# Side-chain changes in a minibinder against flagellar protein FliT

The starting design was a 93-residue helical minibinder modelled against the flagellar protein FliT.

Target sequence: MNVDHHLARELAHIRVMIAQLEHLVREDDARWTSLVTTPDYWRARINEILATGLPPALEPPIRALLARLDTIRASRS

Starting binder sequence: SNVEKLSPAWQEIFSKFQELAKEPEVTEEMVQKLAEEFNQLIRDRPELLGDFPLFNEEIAELLSTLPPGSEQKHAIEKILFKATVEFLKVARQ

Predicted starting complex, target first:
């Protein structure tokens, strides 16, 4: 069992999805929102990771992802 | 259940997501195939797009049953995102 491999894959996926969300928000279209185009969905996904406990080395990259989500939420107000 | 309230085309797409969620291994070909079927629905049947919010509620329930980090969950999240992008392209035309 390789918990670090699983977690690394999860974070890579979430990072890619947040980058795509940042691009989508810059195009400024909110007529249709899906579950996965809301910042709160991805915040919940990160909070699930935090709830399981995480190596201290991963705290800074995760906090950076949360900050990017906060920026997205603020820009969509 | 609320799936019964969706049009048949949306019900068929939802059943394909259920099948994907059960796949023991997810390939990029499977992801691209379902993504294209979903995008095709969006392009060809814009009159049905009013069902998208209800479809998203049902997909949220399906996603909640999948382990965090699973290939199946990642695939469904990617396909839904691609569909949202496709919808926005159609809406801007």
């Amino acid at each position: 069992m390789n918990v670090d491999h699983h977690l690394a894959r999860e974070l890579a996926h979430i990072r890619v999805m947040i980058a795509q969300l940042e691009h989508l928000v810059r195009e400024d279209d909110a007529r249709w929102t899906s579950l996965v185009t809301t910042p709160d969905y991805w915040r919940a996904r990160i909070n699930e990771i935090l709830a399981t406990g995480l190596p201290p080395a991963l705290e800074p990259p995760i906090r950076a992802l949360l900050a990017r989500l906060d920026t997205i939420r603020a820009s969509r107000s | 259940s609320n799936v019964e309230k969706l049009s048949p085309a949306w019900q068929e797409i939802f059943s394909k997501f259920q099948e994907l969620a059960k796949e023991p291994e997810v390939t990029e070909e499977m992801v691209q195939k379902l993504a294209e079927e979903f995008n095709q629905l969006i392009r060809d049947r814009p009159e049905l797009l009013g069902d998208f919010p209800l479809f998203n509620e049902e997909i949220a329930e399906l996603l909640s049953t999948l382990p965090p980090g699973s290939e199946q969950k990642h695939a469904i999240e990617k396909i839904l995102f691609k569909a949202t992008v496709e919808f926005l392209k159609v809406a801007r035309q």

The binder leaned mainly on its fourth helix, which ran from FliT's Glu10, His13 and Arg45, across a largely nonpolar patch around Met17, Leu21 and Val36, to Trp32. Its third helix rested against the target loop bearing Trp32, Ser34 and Leu35.

All structures and binding outcomes here came from computation, and none was measured. Every change was made in the binder, and each mutant was compared with the reference, the best design up to that point.

## 1. Glu71→Asp

Glu71, in the fourth helix, only grazed FliT's Arg9. The predicted effect of shortening it was neutral, so the reference stood. Asp71 formed a salt bridge with that arginine, but binder Pro53 lost touch with target Trp32, perhaps offsetting any gain.

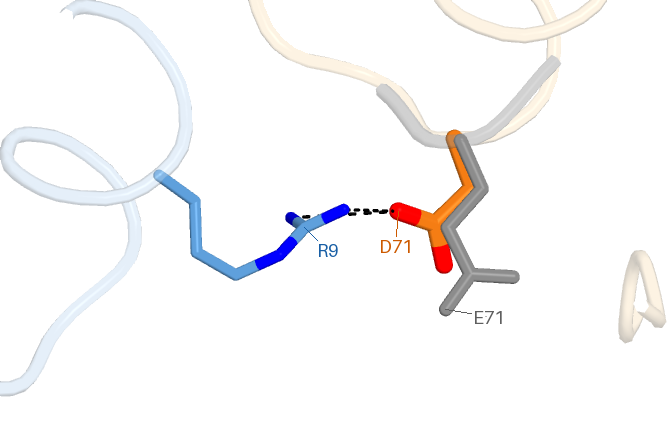
Glu71→Asp beside Arg9, with the old side chain gray, the new one orange and target residues blue. The close-ups each come from a single predicted structure, whose polar contacts are dashed; a bond that most other predictions lack is treated as absent in the text.

## 2. Pro53→Tyr

Pro53, in the third helix, lay against FliT's Trp32. The bottom line was no predicted difference in binding, and proline stayed. Tyrosine merely brushed target Trp32 and Thr33, suggesting that its larger ring found little to grip.

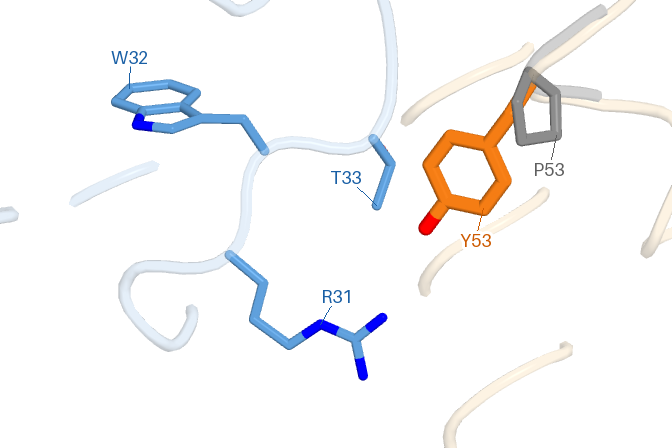
Pro53→Tyr with target Arg31, Trp32 and Thr33.

## 3. Glu77→Asn/Arg92→Met

Both sat in the fourth helix. Glu77 hydrogen-bonded to FliT's His13 and Tyr41, formed a salt bridge with Arg45 and touched Val36 and Trp42; Arg92 skimmed target Asp28. The pair was predicted to be highly detrimental and was dropped. The mutant could not be placed reliably on FliT. Losing the charge at 77 was a plausible cause, though the changes were not separated.

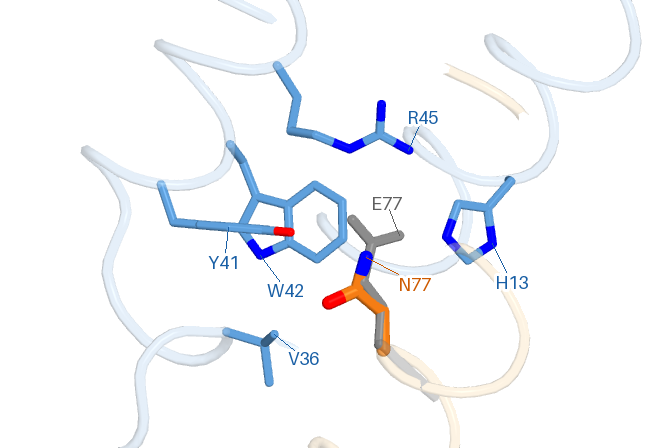
Glu77→Asn laid onto the earlier pose, with target His13, Val36, Tyr41, Trp42 and Arg45.

## 4. Phe81→Met

Phe81, midway along the fourth helix, covered FliT's Met17, Gln20, Leu21, Leu24, Val36 and Thr37. The computed call on methionine was favorable, making this mutant the reference. Met81 retained only target Met17, Gln20 and Val36, while binder Asn56 gained a hydrogen bond to FliT's Thr33 backbone and binder Lys78 reached FliT's Met17. A flexible side chain may have let these neighbors settle, though other contacts were lost.

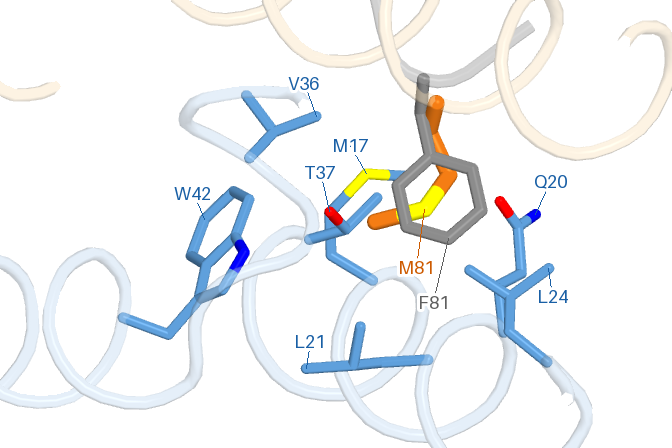
Phe81→Met among target Met17, Gln20, Leu21, Leu24, Val36, Thr37 and Trp42.

## 5. Glu77→Gly/Phe87→Val

Glu77 held its polar network with FliT's His13, Tyr41 and Arg45, while Phe87, farther along the helix, rested on target Trp32. On balance, binding was predicted to be poorer, and neither change was kept. Val87 still met the tryptophan, but Gly77 kept just a faint contact with target Val36. The missing network, and glycine's tendency to loosen helices, could explain the result, although valine may have contributed.

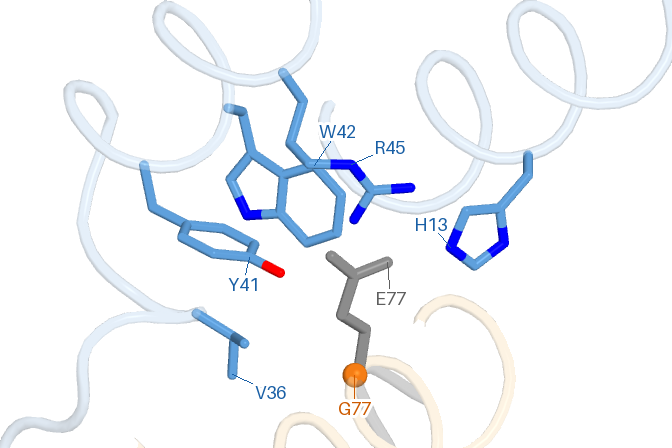
Glu77→Gly with target His13, Val36, Tyr41, Trp42 and Arg45.

## 6. Pro68→Arg/Gly69→Ala

In the loop before the fourth helix, Pro68 lightly touched FliT's Glu10, Arg45 and Glu48, and Gly69's backbone hydrogen-bonded to Glu10. The changes were predicted to harm binding severely and were discarded. The binder shifted, Ala69 made no lasting contact, and Arg68 sat near the similarly charged target Arg9. Repulsion or a reshaped loop could have been responsible, since proline and glycine have unusual backbone preferences.

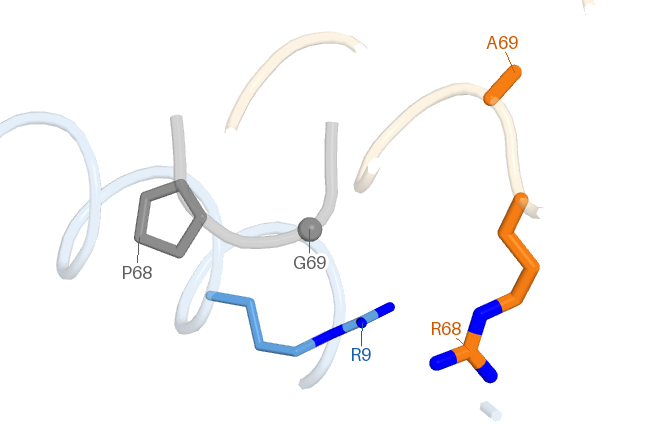
Pro68→Arg/Gly69→Ala near target Arg9, with the old binder laid onto the new pose.

## 7. Arg92→Lys

In this reference, Arg92 touched FliT's Val25 and formed a salt bridge with Glu27. The modelled verdict on lysine was neutral, so arginine remained. Lys92 made no persistent contact, implying that this bridge at the helix's end contributed little.

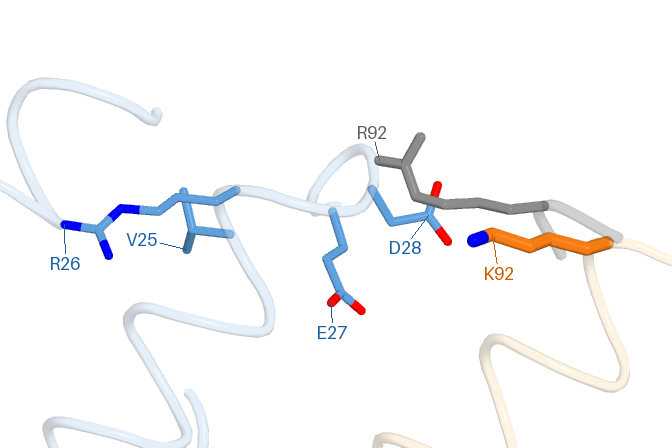
Arg92→Lys near target Val25, Arg26, Glu27 and Asp28.

## 8. Leu49→Phe/Glu77→Phe

Leu49, in the third helix, had no regular target partner, whereas Glu77 linked FliT's His13, Tyr41 and Arg45. The upshot was far poorer predicted binding, and the reference stood. No dependable binding arrangement emerged. A phenyl ring at 77 could supply neither hydrogen bonds nor charge, although Phe49 might also have disturbed the binder.

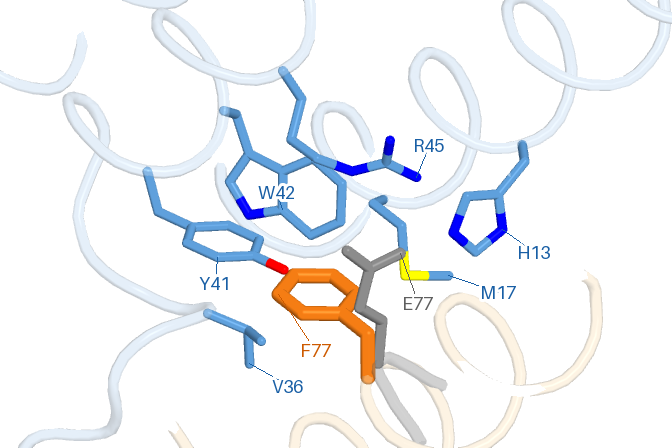
Glu77→Phe laid onto the earlier pose, with target His13, Met17, Val36, Tyr41, Trp42 and Arg45.

## 9. Glu77→Trp/Val85→Ile

Glu77 sat among its polar partners beside FliT's Trp42, and Val85, two turns along, grazed target Leu24. Together the changes were predicted to be strongly detrimental and were set aside. The complex was again too uncertain to read. Tryptophan was probably too bulky for a site that accommodated a carboxylate, but isoleucine's share was unknown.

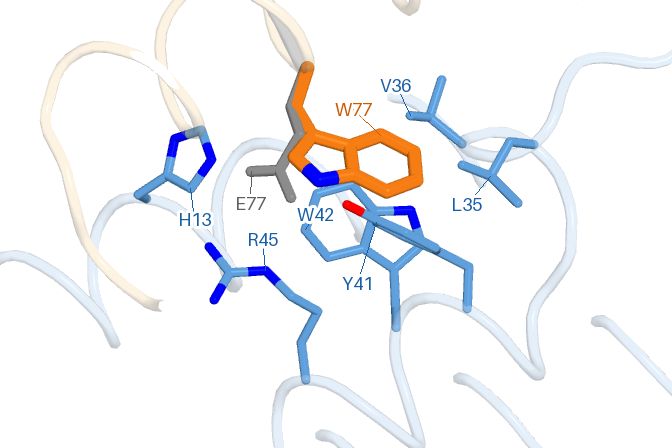
Glu77→Trp laid onto the earlier pose, with target His13, Leu35, Val36, Tyr41, Trp42 and Arg45.

## 10. Glu77→Lys/Arg92→Lys

Glu77 paired with FliT's Arg45, and Arg92 with FliT's Glu27. The computed call was very unfavorable, leaving the reference in place. The mutant found no convincing position on the target. Because Arg92→Lys alone had been neutral, the evidence pointed to Lys77, whose positive charge would presumably repel target Arg45.

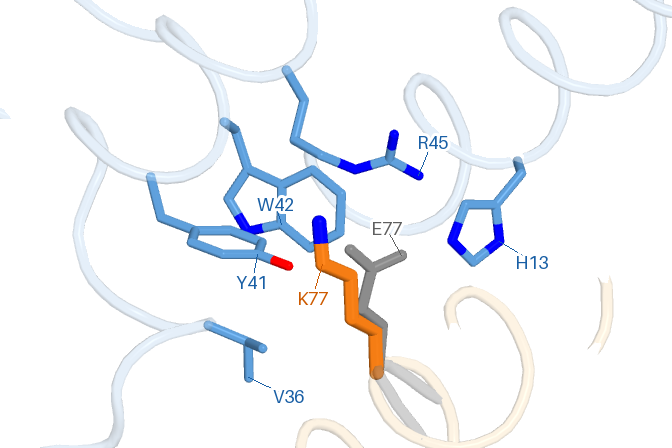
Glu77→Lys laid onto the earlier pose, with target His13, Val36, Tyr41, Trp42 and Arg45.

## 11. Asn39→Leu/His74→Arg

Asn39, in the second helix, had no consistent contact with FliT. His74, early in the fourth, hydrogen-bonded to target Glu10 and lay against His13. The bottom line was improved predicted binding, and both changes entered the reference. Arg74 formed a salt bridge with FliT's Glu10 and touched His13 and Arg9, despite the latter's like charge. That bridge was a likely benefit, but Leu39, still out of contact, could have helped by stabilizing its helix.

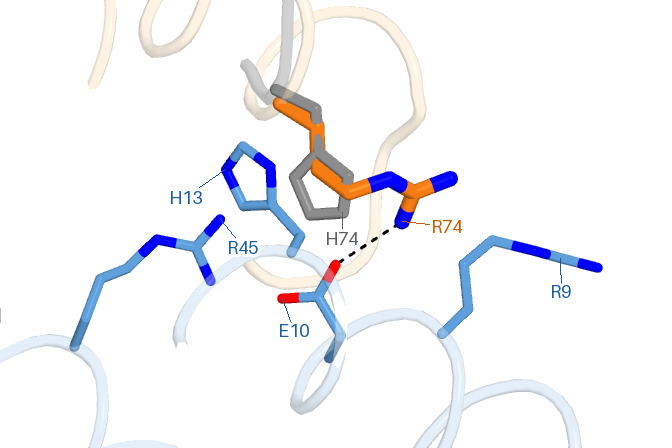
His74→Arg with target Arg9, Glu10, His13 and Arg45.

## 12. Phe87→Leu

Phe87 leaned on FliT's Trp32. Leucine was predicted to be neutral for binding and was not adopted. It preserved the contact, suggesting that a nonpolar side chain could serve here without being aromatic.

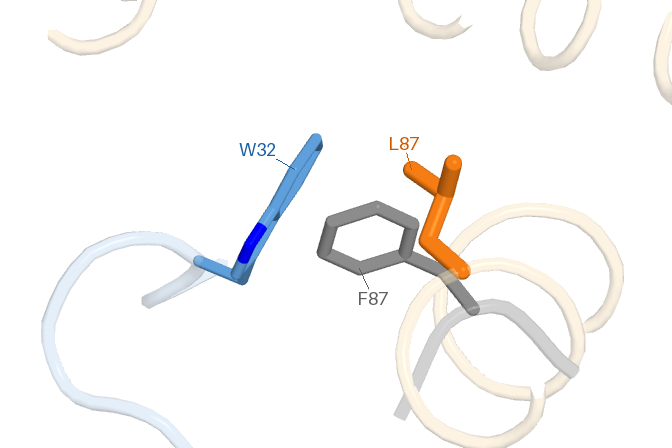
Phe87→Leu beside target Trp32.

## 13. Met81→Phe/Leu88→Arg

Met81 now contacted FliT's Met17, Gln20, Leu21 and Val36, while Leu88, late in the fourth helix, touched target Leu24 and Trp32. The modelled verdict was favorable, and this mutant became the reference. The restored Phe81 added target Thr37. Arg88 lay along FliT's Leu24 and Glu27, hydrogen-bonding to Thr33, Thr37 and the backbone of Val25 and Trp32. Its long chain and hydrogen-bond donors seemed well suited to this loop, though neither change was tested alone against the preceding reference.

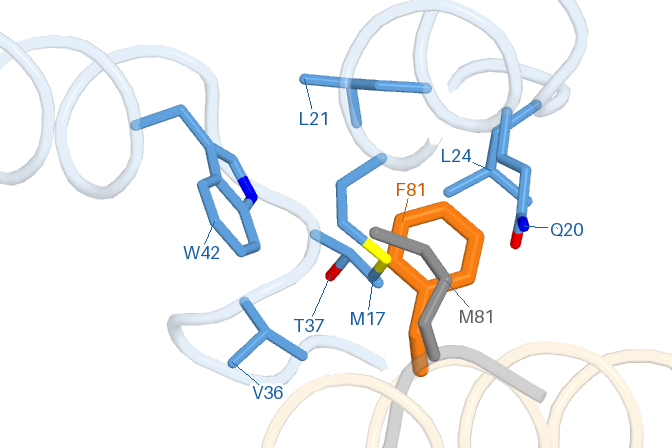
Met81→Phe among target Met17, Gln20, Leu21, Leu24, Val36, Thr37 and Trp42.

## 14. Phe87→Pro

Phe87 still rested against FliT's Trp32. With proline, predicted binding came out much poorer, so phenylalanine stayed. Pro87 lost the tryptophan, and neighboring Arg88 lost its hold on target Leu24 and Val25. Proline lacks the backbone NH that helical hydrogen bonding needs, so it probably distorted this end of the helix.

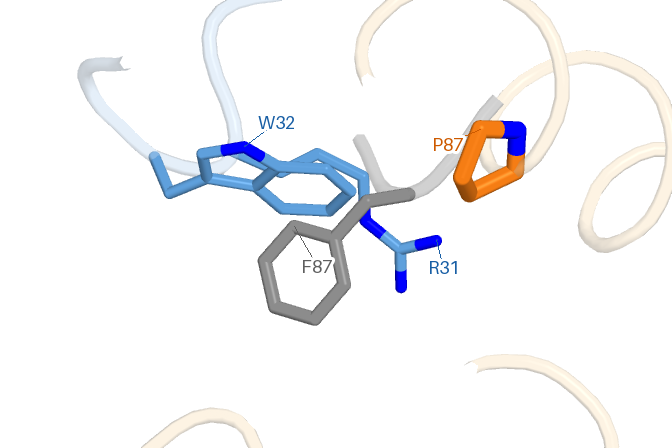
Phe87→Pro with target Arg31 and Trp32.

## 15. Lys78→Tyr/Ala91→Met

On the fourth helix, Lys78 touched FliT's His13 and Ala91 touched its Trp32. The pair was expected to leave binding about the same and was not retained. Tyr78 only skimmed target His13 and Met17, while Met91 kept the tryptophan contact. The extra bulk apparently added little, unless opposing effects cancelled.

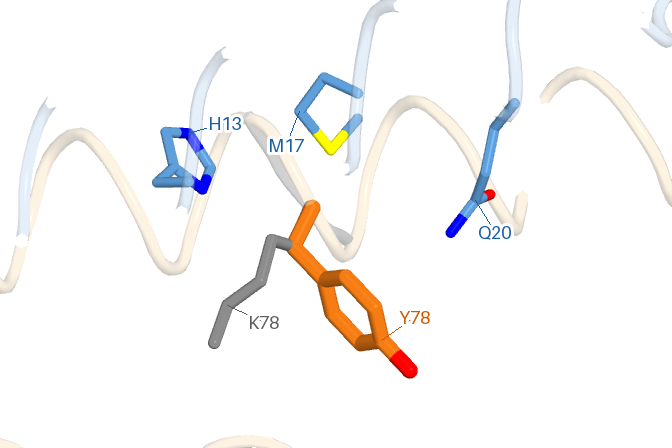
Lys78→Tyr near target His13, Met17 and Gln20.

## 16. Glu77→Asp

Glu77 remained bonded to FliT's His13, Tyr41 and Arg45. The computed call on aspartate was neutral, and glutamate was kept. Asp77 preserved the hydrogen bonds and salt bridge, though it lost target Val36. Alongside the other mutants at 77, this suggested that the carboxylate mattered more than its exact reach.

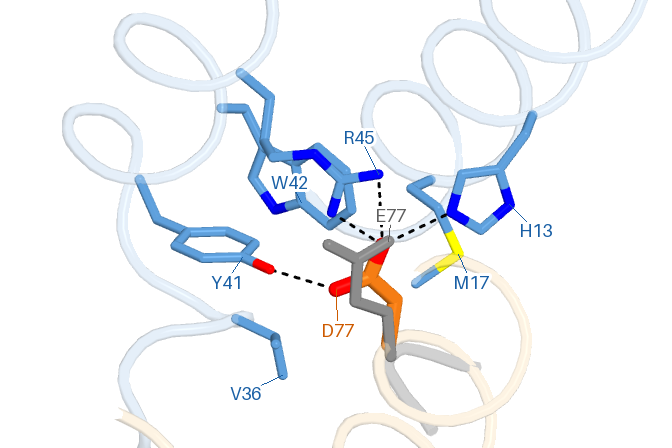
Glu77→Asp with target His13, Met17, Val36, Tyr41, Trp42 and Arg45.

## 17. Phe81→Leu

Phe81 spanned FliT's Met17, Gln20, Leu21, Val36 and Thr37. The net result was poorer predicted binding, and the reference held. Leu81 no longer reached target Thr37, and hydrogen bonds from binder Thr84 to target Ser34 and from binder Arg88 to target Thr33 and Thr37 disappeared. Since methionine had done well earlier, leucine's shorter, branched shape seemed a likelier cause than the missing ring alone.

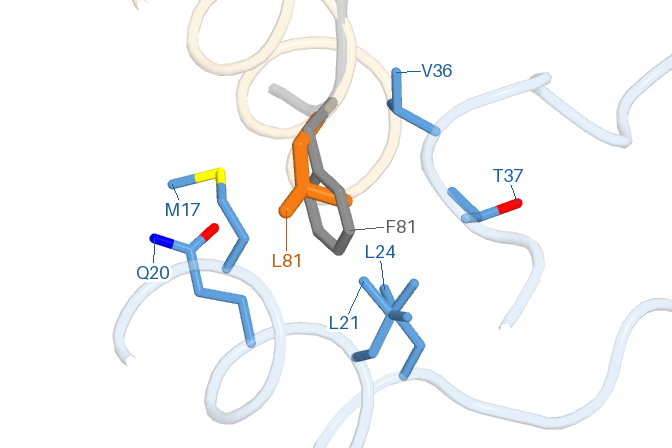
Phe81→Leu among target Met17, Gln20, Leu21, Leu24, Val36 and Thr37.

## 18. Arg88→Trp

Arg88 hydrogen-bonded to FliT's Thr33, Thr37 and the backbone of Val25 and Trp32. Tryptophan was predicted to be detrimental and was rejected. It rested on target Ala30 and Thr33 without those bonds, suggesting that nonpolar bulk could not replace arginine's polar network.

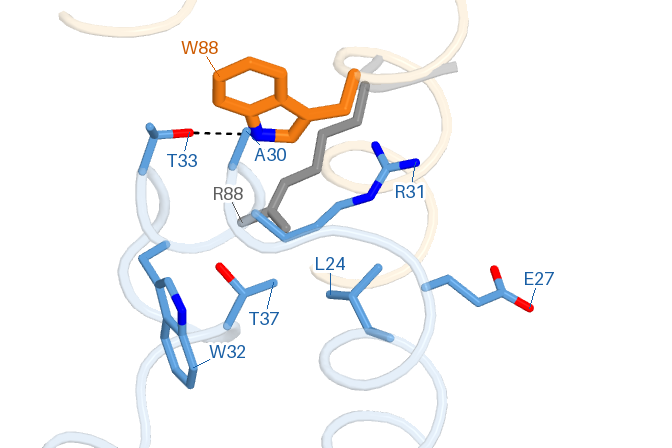
Arg88→Trp with target Leu24, Glu27, Ala30, Arg31, Trp32, Thr33 and Thr37.

## 19. Arg74→Phe/Arg88→Lys

Arg74 formed a salt bridge with FliT's Glu10, and Arg88 was hydrogen-bonded into the target loop around Thr33. The modelled verdict was unfavorable, so both arginines stayed. Phe74 touched target Arg9, Glu10 and His13 without the bridge. Lys88 paired with FliT's Glu27 but lost the hydrogen bonds, perhaps because its compact amine could not span the same partners. Either loss could have been responsible.

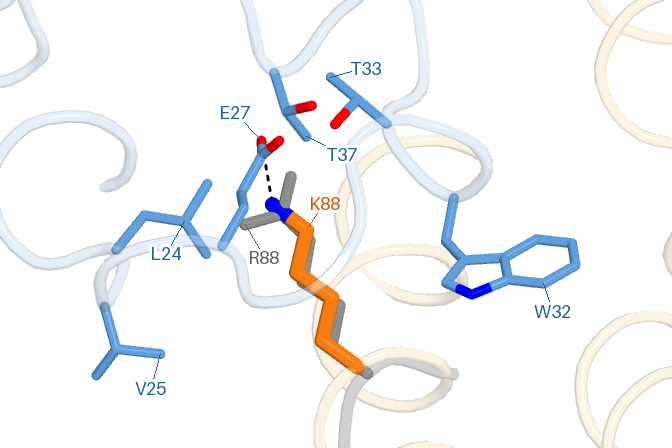
Arg88→Lys with target Leu24, Val25, Glu27, Trp32, Thr33 and Thr37.

## The final design and what FliT favored

The best design overall was mutant 13, carrying Asn39→Leu/His74→Arg/Leu88→Arg, with position 81 back at phenylalanine. It was predicted to bind far better than the start, and its interface was modelled with confidence.

Final binder sequence: SNVEKLSPAWQEIFSKFQELAKEPEVTEEMVQKLAEEFLQLIRDRPELLGDFPLFNEEIAELLSTLPPGSEQKRAIEKILFKATVEFRKVARQ

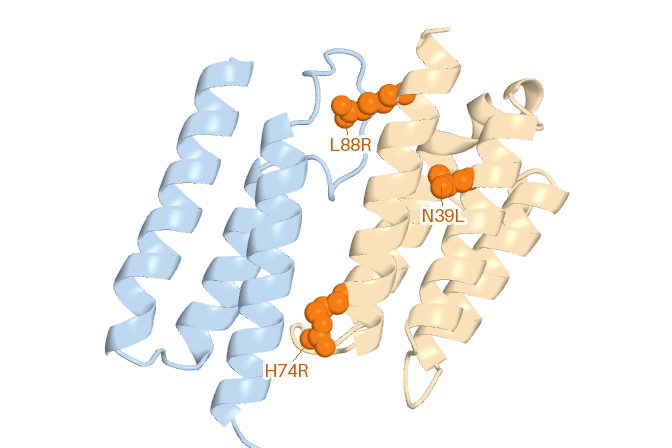
The whole final complex, with FliT pale blue, the binder pale orange and side chains differing from the start as orange spheres.

The predictions favored an intact fourth helix with a carboxylate at binder position 77, glutamate or aspartate, facing FliT's His13, Tyr41 and Arg45. At 81 they favored a long or broad nonpolar side chain over target Met17, Leu21 and Val36: methionine served alongside Leu88, and phenylalanine alongside Arg88. Arginine was preferred at 88, donating hydrogen bonds to the target loop, and at 74, opposite FliT's Glu10, although the evidence for 74 came only from paired changes. At 87, phenylalanine or leucine sufficed against target Trp32, while positions 53, 71 and 92 tolerated the single changes tried.

The predictions argued against removing or reversing the charge at 77, replacing binder Pro68 and Gly69 together, shortening 81 to leucine, trading Arg88 for aromatic bulk, and putting proline into the helix at 87.